Nanobody mutations against an archaeal UPF0033 protein

The target is a UPF0033 domain-containing protein from an uncultured archaeon.

Target sequence: MDSSPSLRPDKVVDARGIPCPGPLLRLIDEFKNLAAGDIISVYSTDEGVKVDCRAWARKSGNEFLGDFEREGYYEVAVKKIAGEM

Starting nanobody, numbered sequentially along the chain: QVQLQESGGGLVQPGGSLRLSCSASGSTSGIVVMGWYRQALGKQRELVANISLGFATRYIDSVKGRFTISRDNAKNMVYLQMNSLKPEDTAVYFCNAIVIVSYEGYRTENYWGQGTQVTVSS

All structures and binding outcomes here are predictions from modeling, and none is measured.

The first mutant is L53I+E104I. The binder's Leu53, in CDR2, rests against the target's Ala55 and Lys59, while Glu104, in CDR3, has no lasting contact. Computed binding goes up, and this mutant becomes the reference, the design on which further mutations are made and judged. Ile53 keeps both partners and adds the target's Trp56, perhaps because its branched shape fits this helix better. Ile104 only grazes the target's Glu84, and the binder's Tyr106 loses the target's Lys80. This comparison alone cannot divide the credit between the mutations.

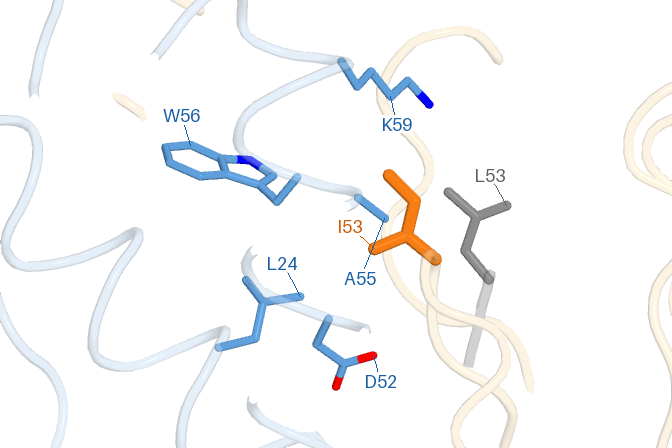
L53I, with the old side chain in gray, the new one in orange, and target residues, including Ala55, Trp56 and Lys59, in blue. Only one of the repeated predictions is pictured each time, with dashes for its possible hydrogen bonds; the text goes by what most predictions agree on, which may be fewer bonds.

In G54A+Y103D, the CDR2 glycine being replaced hydrogen-bonds through its backbone to the target's Asp52, and the CDR3 tyrosine has no persistent partner in this reference. Predicted binding is sharply reduced, and the model cannot place the binder reliably. A methyl group may crowd the backbone bond, though the new negative charge could also contribute.

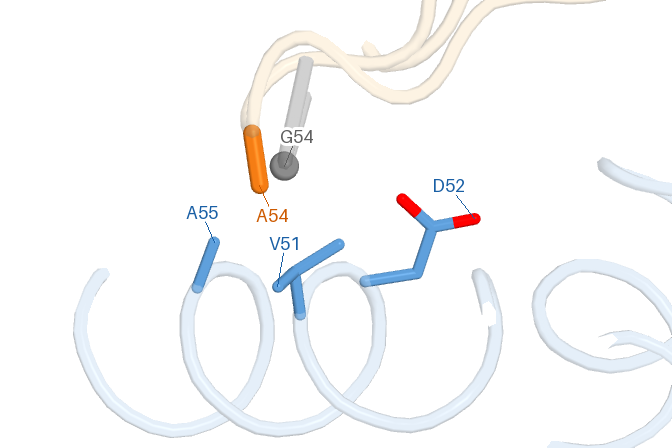
G54A laid onto the reference pose, with the target's Val51, Asp52 and Ala55.

S52R changes a CDR2 serine that also hydrogen-bonds to the target's Asp52. The mutation is predicted to be very harmful, leaving no trustworthy pose. Arginine can pair with aspartate, but it is probably too long for a space that suits a small hydroxyl group.

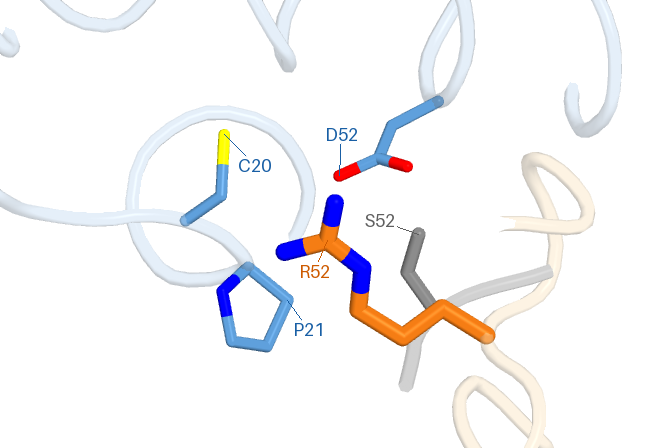
S52R beside the target's Cys20, Pro21 and Asp52.

I100L alters a CDR3 residue lying against the target's Ile28 and Trp56. Predicted binding is essentially unchanged, so the reference stays. Leu100 keeps only Trp56, while the binder's Val32 picks up the target's Leu24 and its Tyr106 regains Lys80. These gains and losses may cancel.

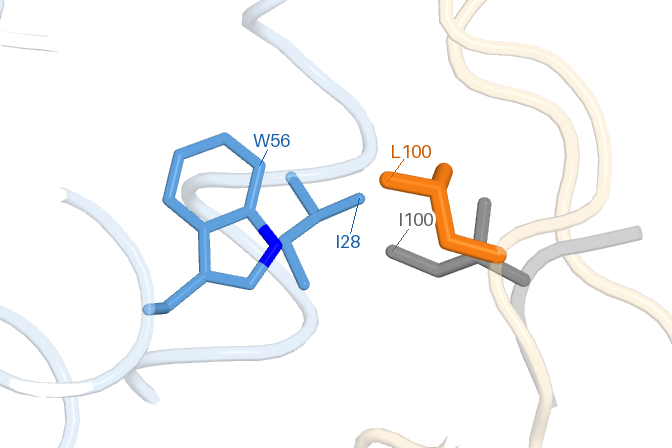
I100L with the target's Ile28 and Trp56.

V32Y acts on CDR1, where the valine touches the target's Ile28. This is a far poorer predicted binder, with no dependable placement. The hydrophobic surface here likely has room for valine but not for a large aromatic ring.

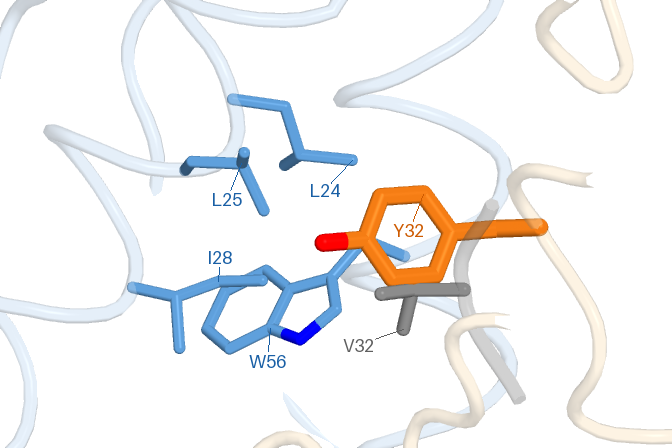
V32Y near the target's Leu24, Leu25, Ile28 and Trp56.

A56G+Y103R replaces the CDR2 alanine, which meets the target's Gly48, and Tyr103, which has no stable contact. Computed binding goes down and the pose shifts. Gly56 just brushes the target's Cys20 and Pro21, and Arg103 its Ser60. The binder's Val32 gains the target's Trp56 and its Ser52 gains Pro21, but its Arg58 loses Pro19 and its Ile100 loses Ile28. Either mutation could cause this apparently less favorable seating.

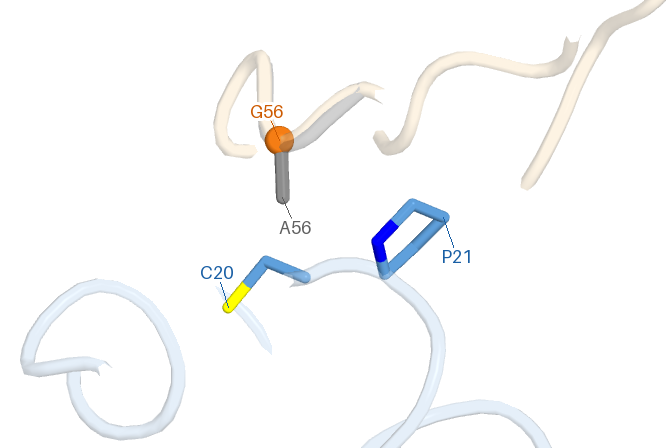
A56G, with the old binder laid onto the new pose, beside the target's Cys20 and Pro21.

F55G removes a CDR2 ring that makes only glancing contact with the target's Asp52. Predicted binding is improved, and the mutant becomes the reference. Gly55 is just as marginal a contact, so the contacts do not explain the gain. Glycine may let the loop turn more easily.

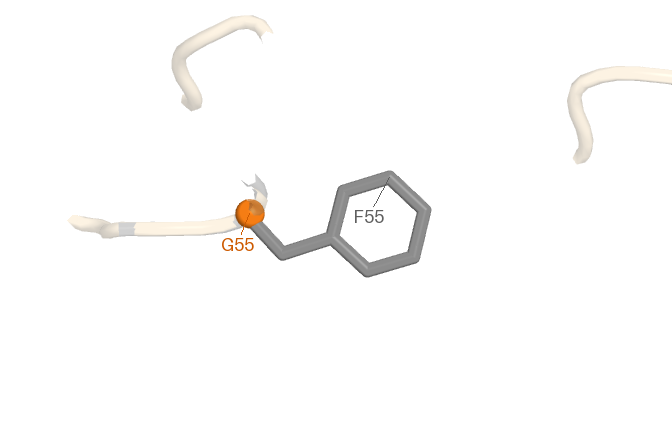
F55G, with no target residue near enough to be drawn.

I98L rearranges a CDR3 side chain that sits against the target's Leu25. The mutation is predicted to be harmful and is dropped. Leu98 still touches Leu25, but the backbone hydrogen bond from the binder's Ser29 to the target's Lys59 disappears. The different branching may nudge the binder out of position.

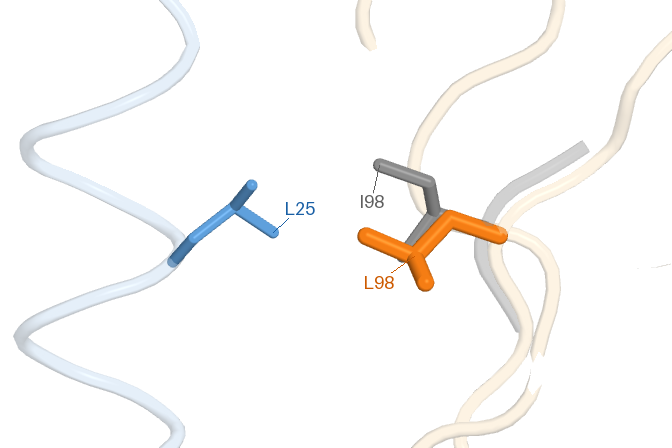
I98L with the target's Leu25.

Y106R exchanges the CDR3 tyrosine that nestles among the target's Phe31, Lys32 and Trp56. Computed binding goes down steeply, and no convincing complex emerges. Arginine probably cannot replace a ring among aromatic neighbors, and it brings positive charge near a lysine.

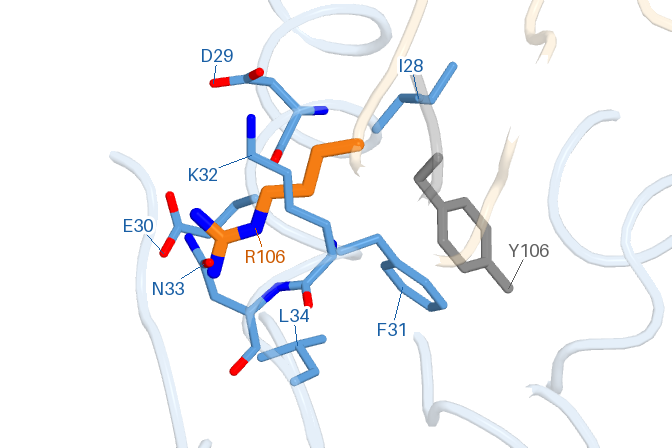
Y106R laid onto the reference pose, with target residues including Ile28, Phe31 and Lys32.

Y106F+T108Q takes the hydroxyl off that same tyrosine and lengthens Thr108, a CDR3 residue that skims the target's Ile28. The result is a poorer predicted binder. Phe106 keeps the target's Phe31, Lys32 and Trp56, while Gln108 lies against its Leu25 and hydrogen-bonds to that residue's backbone. However, the binder's Val32 loses the target's Ile28, and its Ile100 loses Trp56. The new bond may not repay the lost packing, and neither mutation can be blamed alone.

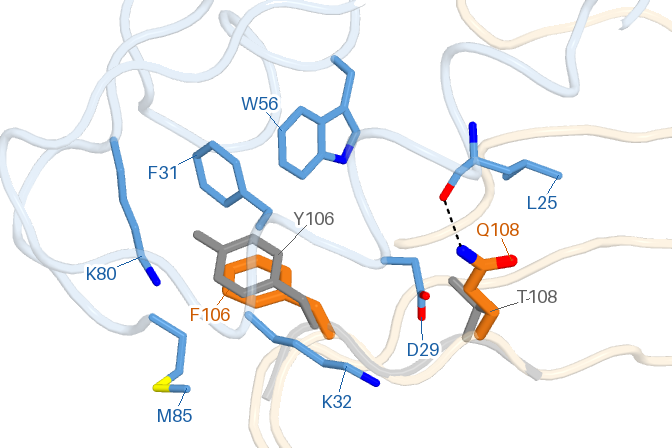
Y106F+T108Q, with target residues including Leu25, Phe31, Lys32 and Trp56.

I100V shortens the isoleucine that contacts the target's Ile28 and Trp56. The mutation is predicted to be helpful and joins the reference. Val100 retains only Ile28, so added contact is not the explanation. Since leucine made little difference here, a smaller side chain may simply let the loop settle better.

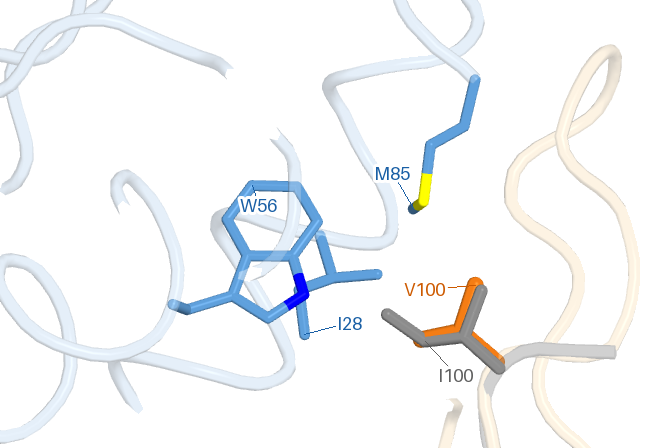
I100V with the target's Ile28, Trp56 and Met85.

I53L restores the starting residue where isoleucine now touches the target's Asp52, Ala55, Trp56 and Lys59. Predicted binding is greatly reduced. Leu53 keeps all of these but Asp52, a small change for so large an effect, which suggests that exact shape matters. This mutant isolates position 53 and supports a role for L53I in the first gain, although the background has since changed.

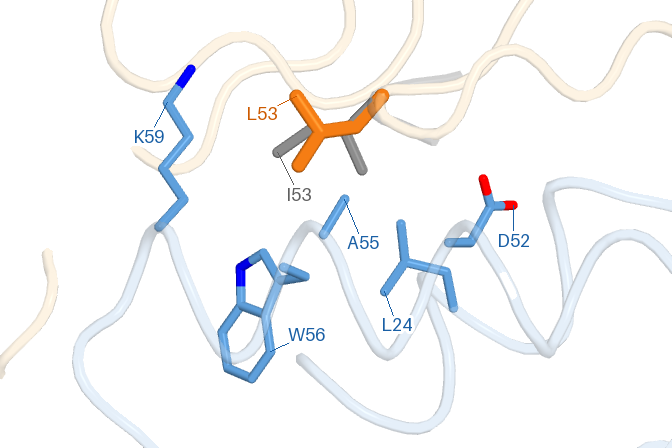
I53L with target residues including Asp52, Ala55, Trp56 and Lys59.

N50M changes a CDR2 asparagine at the fringe of the target's Cys20 and Pro21. The mutation is predicted to be harmless but brings no clear gain, and it is not kept. Met50 makes fuller contact with Pro21, which apparently adds little.

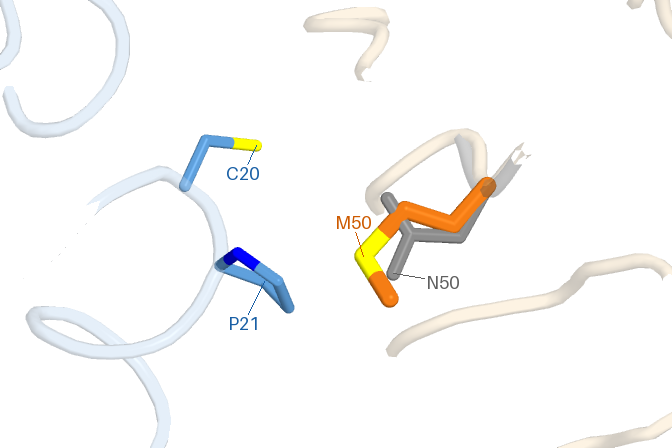
N50M with the target's Cys20 and Pro21.

Y103E replaces a tyrosine that, in the current reference, leans on the target's Met85. Computed binding goes down. Glu103 finds no lasting partner, probably because a charged side chain is a poor substitute for a ring beside methionine.

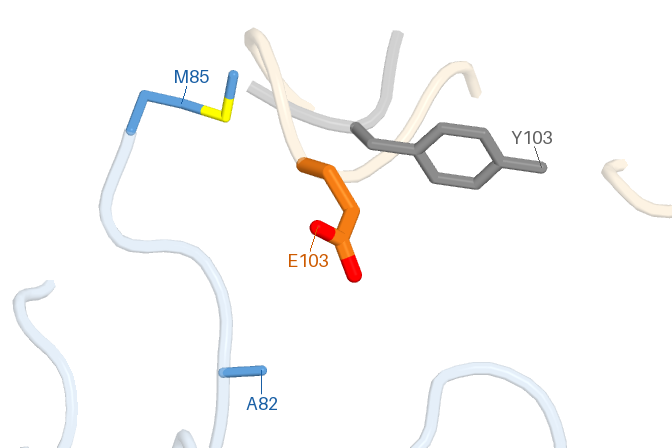
Y103E with the target's Ala82 and Met85.

I53N puts a polar residue in place of the isoleucine touching the target's Asp52, Ala55, Trp56 and Lys59. It gives a much poorer predicted binder whose position is uncertain. Asparagine is similar in size but likely cannot supply the nonpolar fit. Taken with the leucine result, this suggests that both shape and hydrophobicity count.

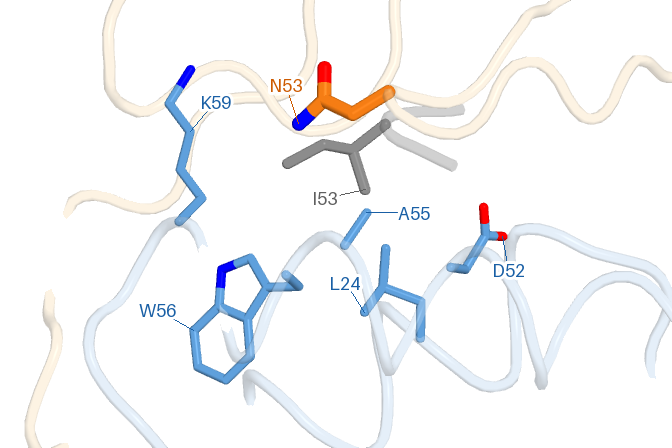
I53N laid onto the reference pose, with target residues including Asp52, Ala55, Trp56 and Lys59.

A56G+Y103D changes the residues that contact the target's Gly48 and Met85, respectively. Predicted binding is reduced. Neither replacement holds a contact, and the binder's Val32 loses the target's Ile28, although Tyr106 gains a hydrogen bond to the target's Asn62 and contact with its Lys80. The decline resembles that of Y103E, so A56G need not be responsible. Because Asp103 allows a pose here, Ala54 becomes the likelier cause of the large predicted loss in G54A+Y103D, though the references differ.

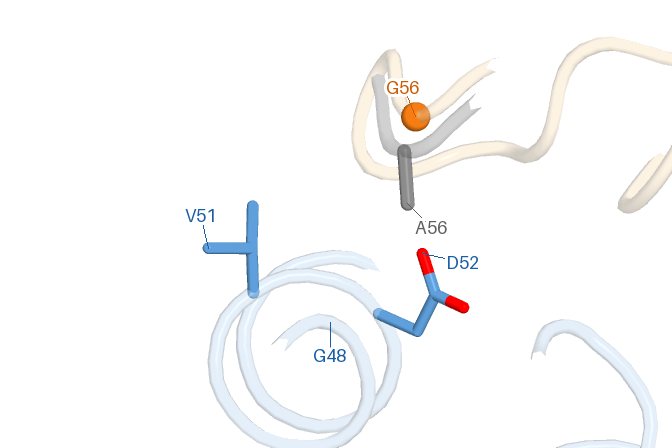
A56G with the target's Gly48, Val51 and Asp52.

I98N makes the side chain against the target's Leu25 polar. Computed binding goes down a long way. Asn98 hardly reaches Leu25. Leucine kept this contact and cost less, so the site appears to need a hydrophobic group, preferably with isoleucine's shape.

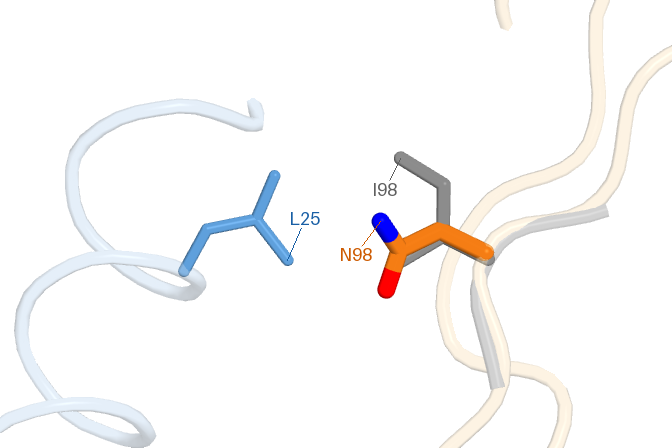
I98N with the target's Leu25.

Y106K substitutes lysine for the ring held by the target's Phe31, Lys32 and Trp56. The mutation is predicted to be severely harmful. Lys106 keeps no consistent contact. As with arginine, a flexible, positively charged chain seems unsuited to this aromatic patch.

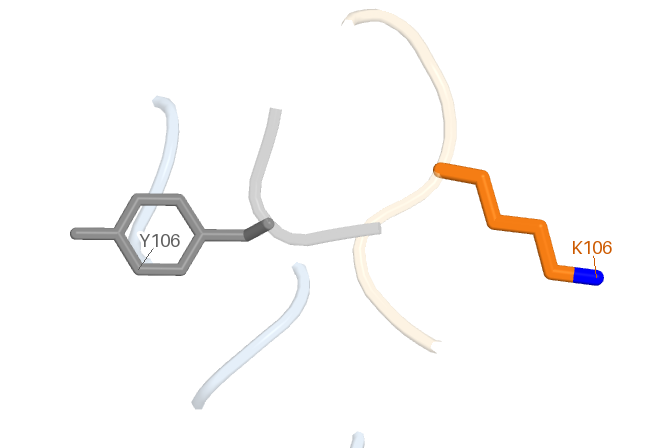
Y106K, with the old binder laid onto the new pose and no target residue near enough to be drawn.

G105D adds a side chain to a CDR3 glycine that lightly touches the target's Lys32. This is a better predicted binder and becomes the reference. Asp105 also touches Lys32 only lightly, while the neighboring Tyr106 regains the target's Lys80. Attraction to the lysine or a steadier loop could help, but no salt bridge is evident.

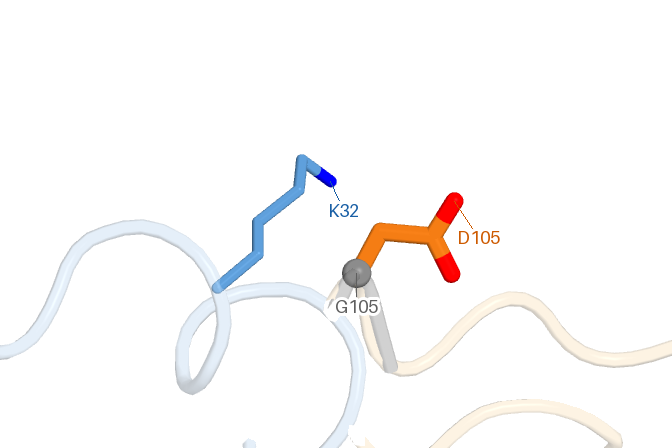
G105D with the target's Lys32.

The best design overall carries L53I+F55G+I100V+E104I+G105D. Its predicted binding is much improved over the start, and its interface is modeled with confidence.

Final sequence: QVQLQESGGGLVQPGGSLRLSCSASGSTSGIVVMGWYRQALGKQRELVANISIGGATRYIDSVKGRFTISRDNAKNMVYLQMNSLKPEDTAVYFCNAIVVVSYIDYRTENYWGQGTQVTVSS

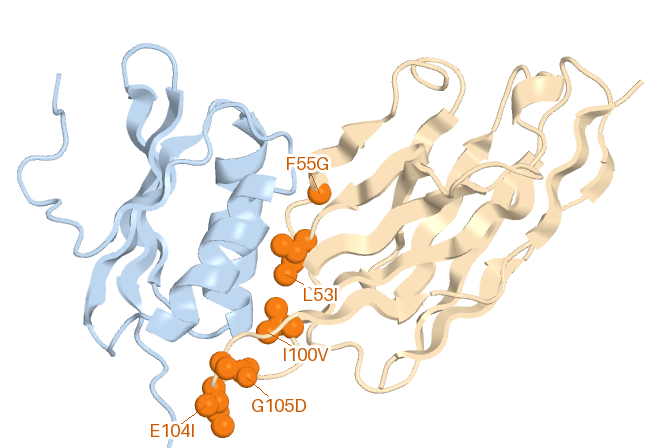
The final complex, with the target in pale blue, the binder in pale orange, and side chains that differ from the start as orange spheres.

The predictions favor a binder that covers the target's hydrophobic helical surface with closely fitting side chains. In CDR3, they favor Tyr106 against the target's Ile28, Phe31, Lys32, Trp56 and Lys80, Ile98 against its Leu25, and a compact Val100, which shares the target's Ile28 with Val32 of CDR1. In CDR2, they favor Ile53 against the target's Ala55, Trp56 and Lys59, flanked by a small Ser52 and Gly54 that hydrogen-bond to the target's Asp52. The binder's Val33 and Arg58 cover the target's Pro21 and Pro19, though neither was varied. At the margins, the predictions prefer Gly55, Asp105 and Tyr103, which ends up against the target's Ser60.

The changes to avoid, according to these predictions, are bulky residues at binder positions 32 and 52, leucine or asparagine at 53 and 98, positive charge at 106, and probably charge at 103 or a side chain at 54. An extra contact or hydrogen bond does not by itself improve predicted binding, and side chains of the same size can fare very differently.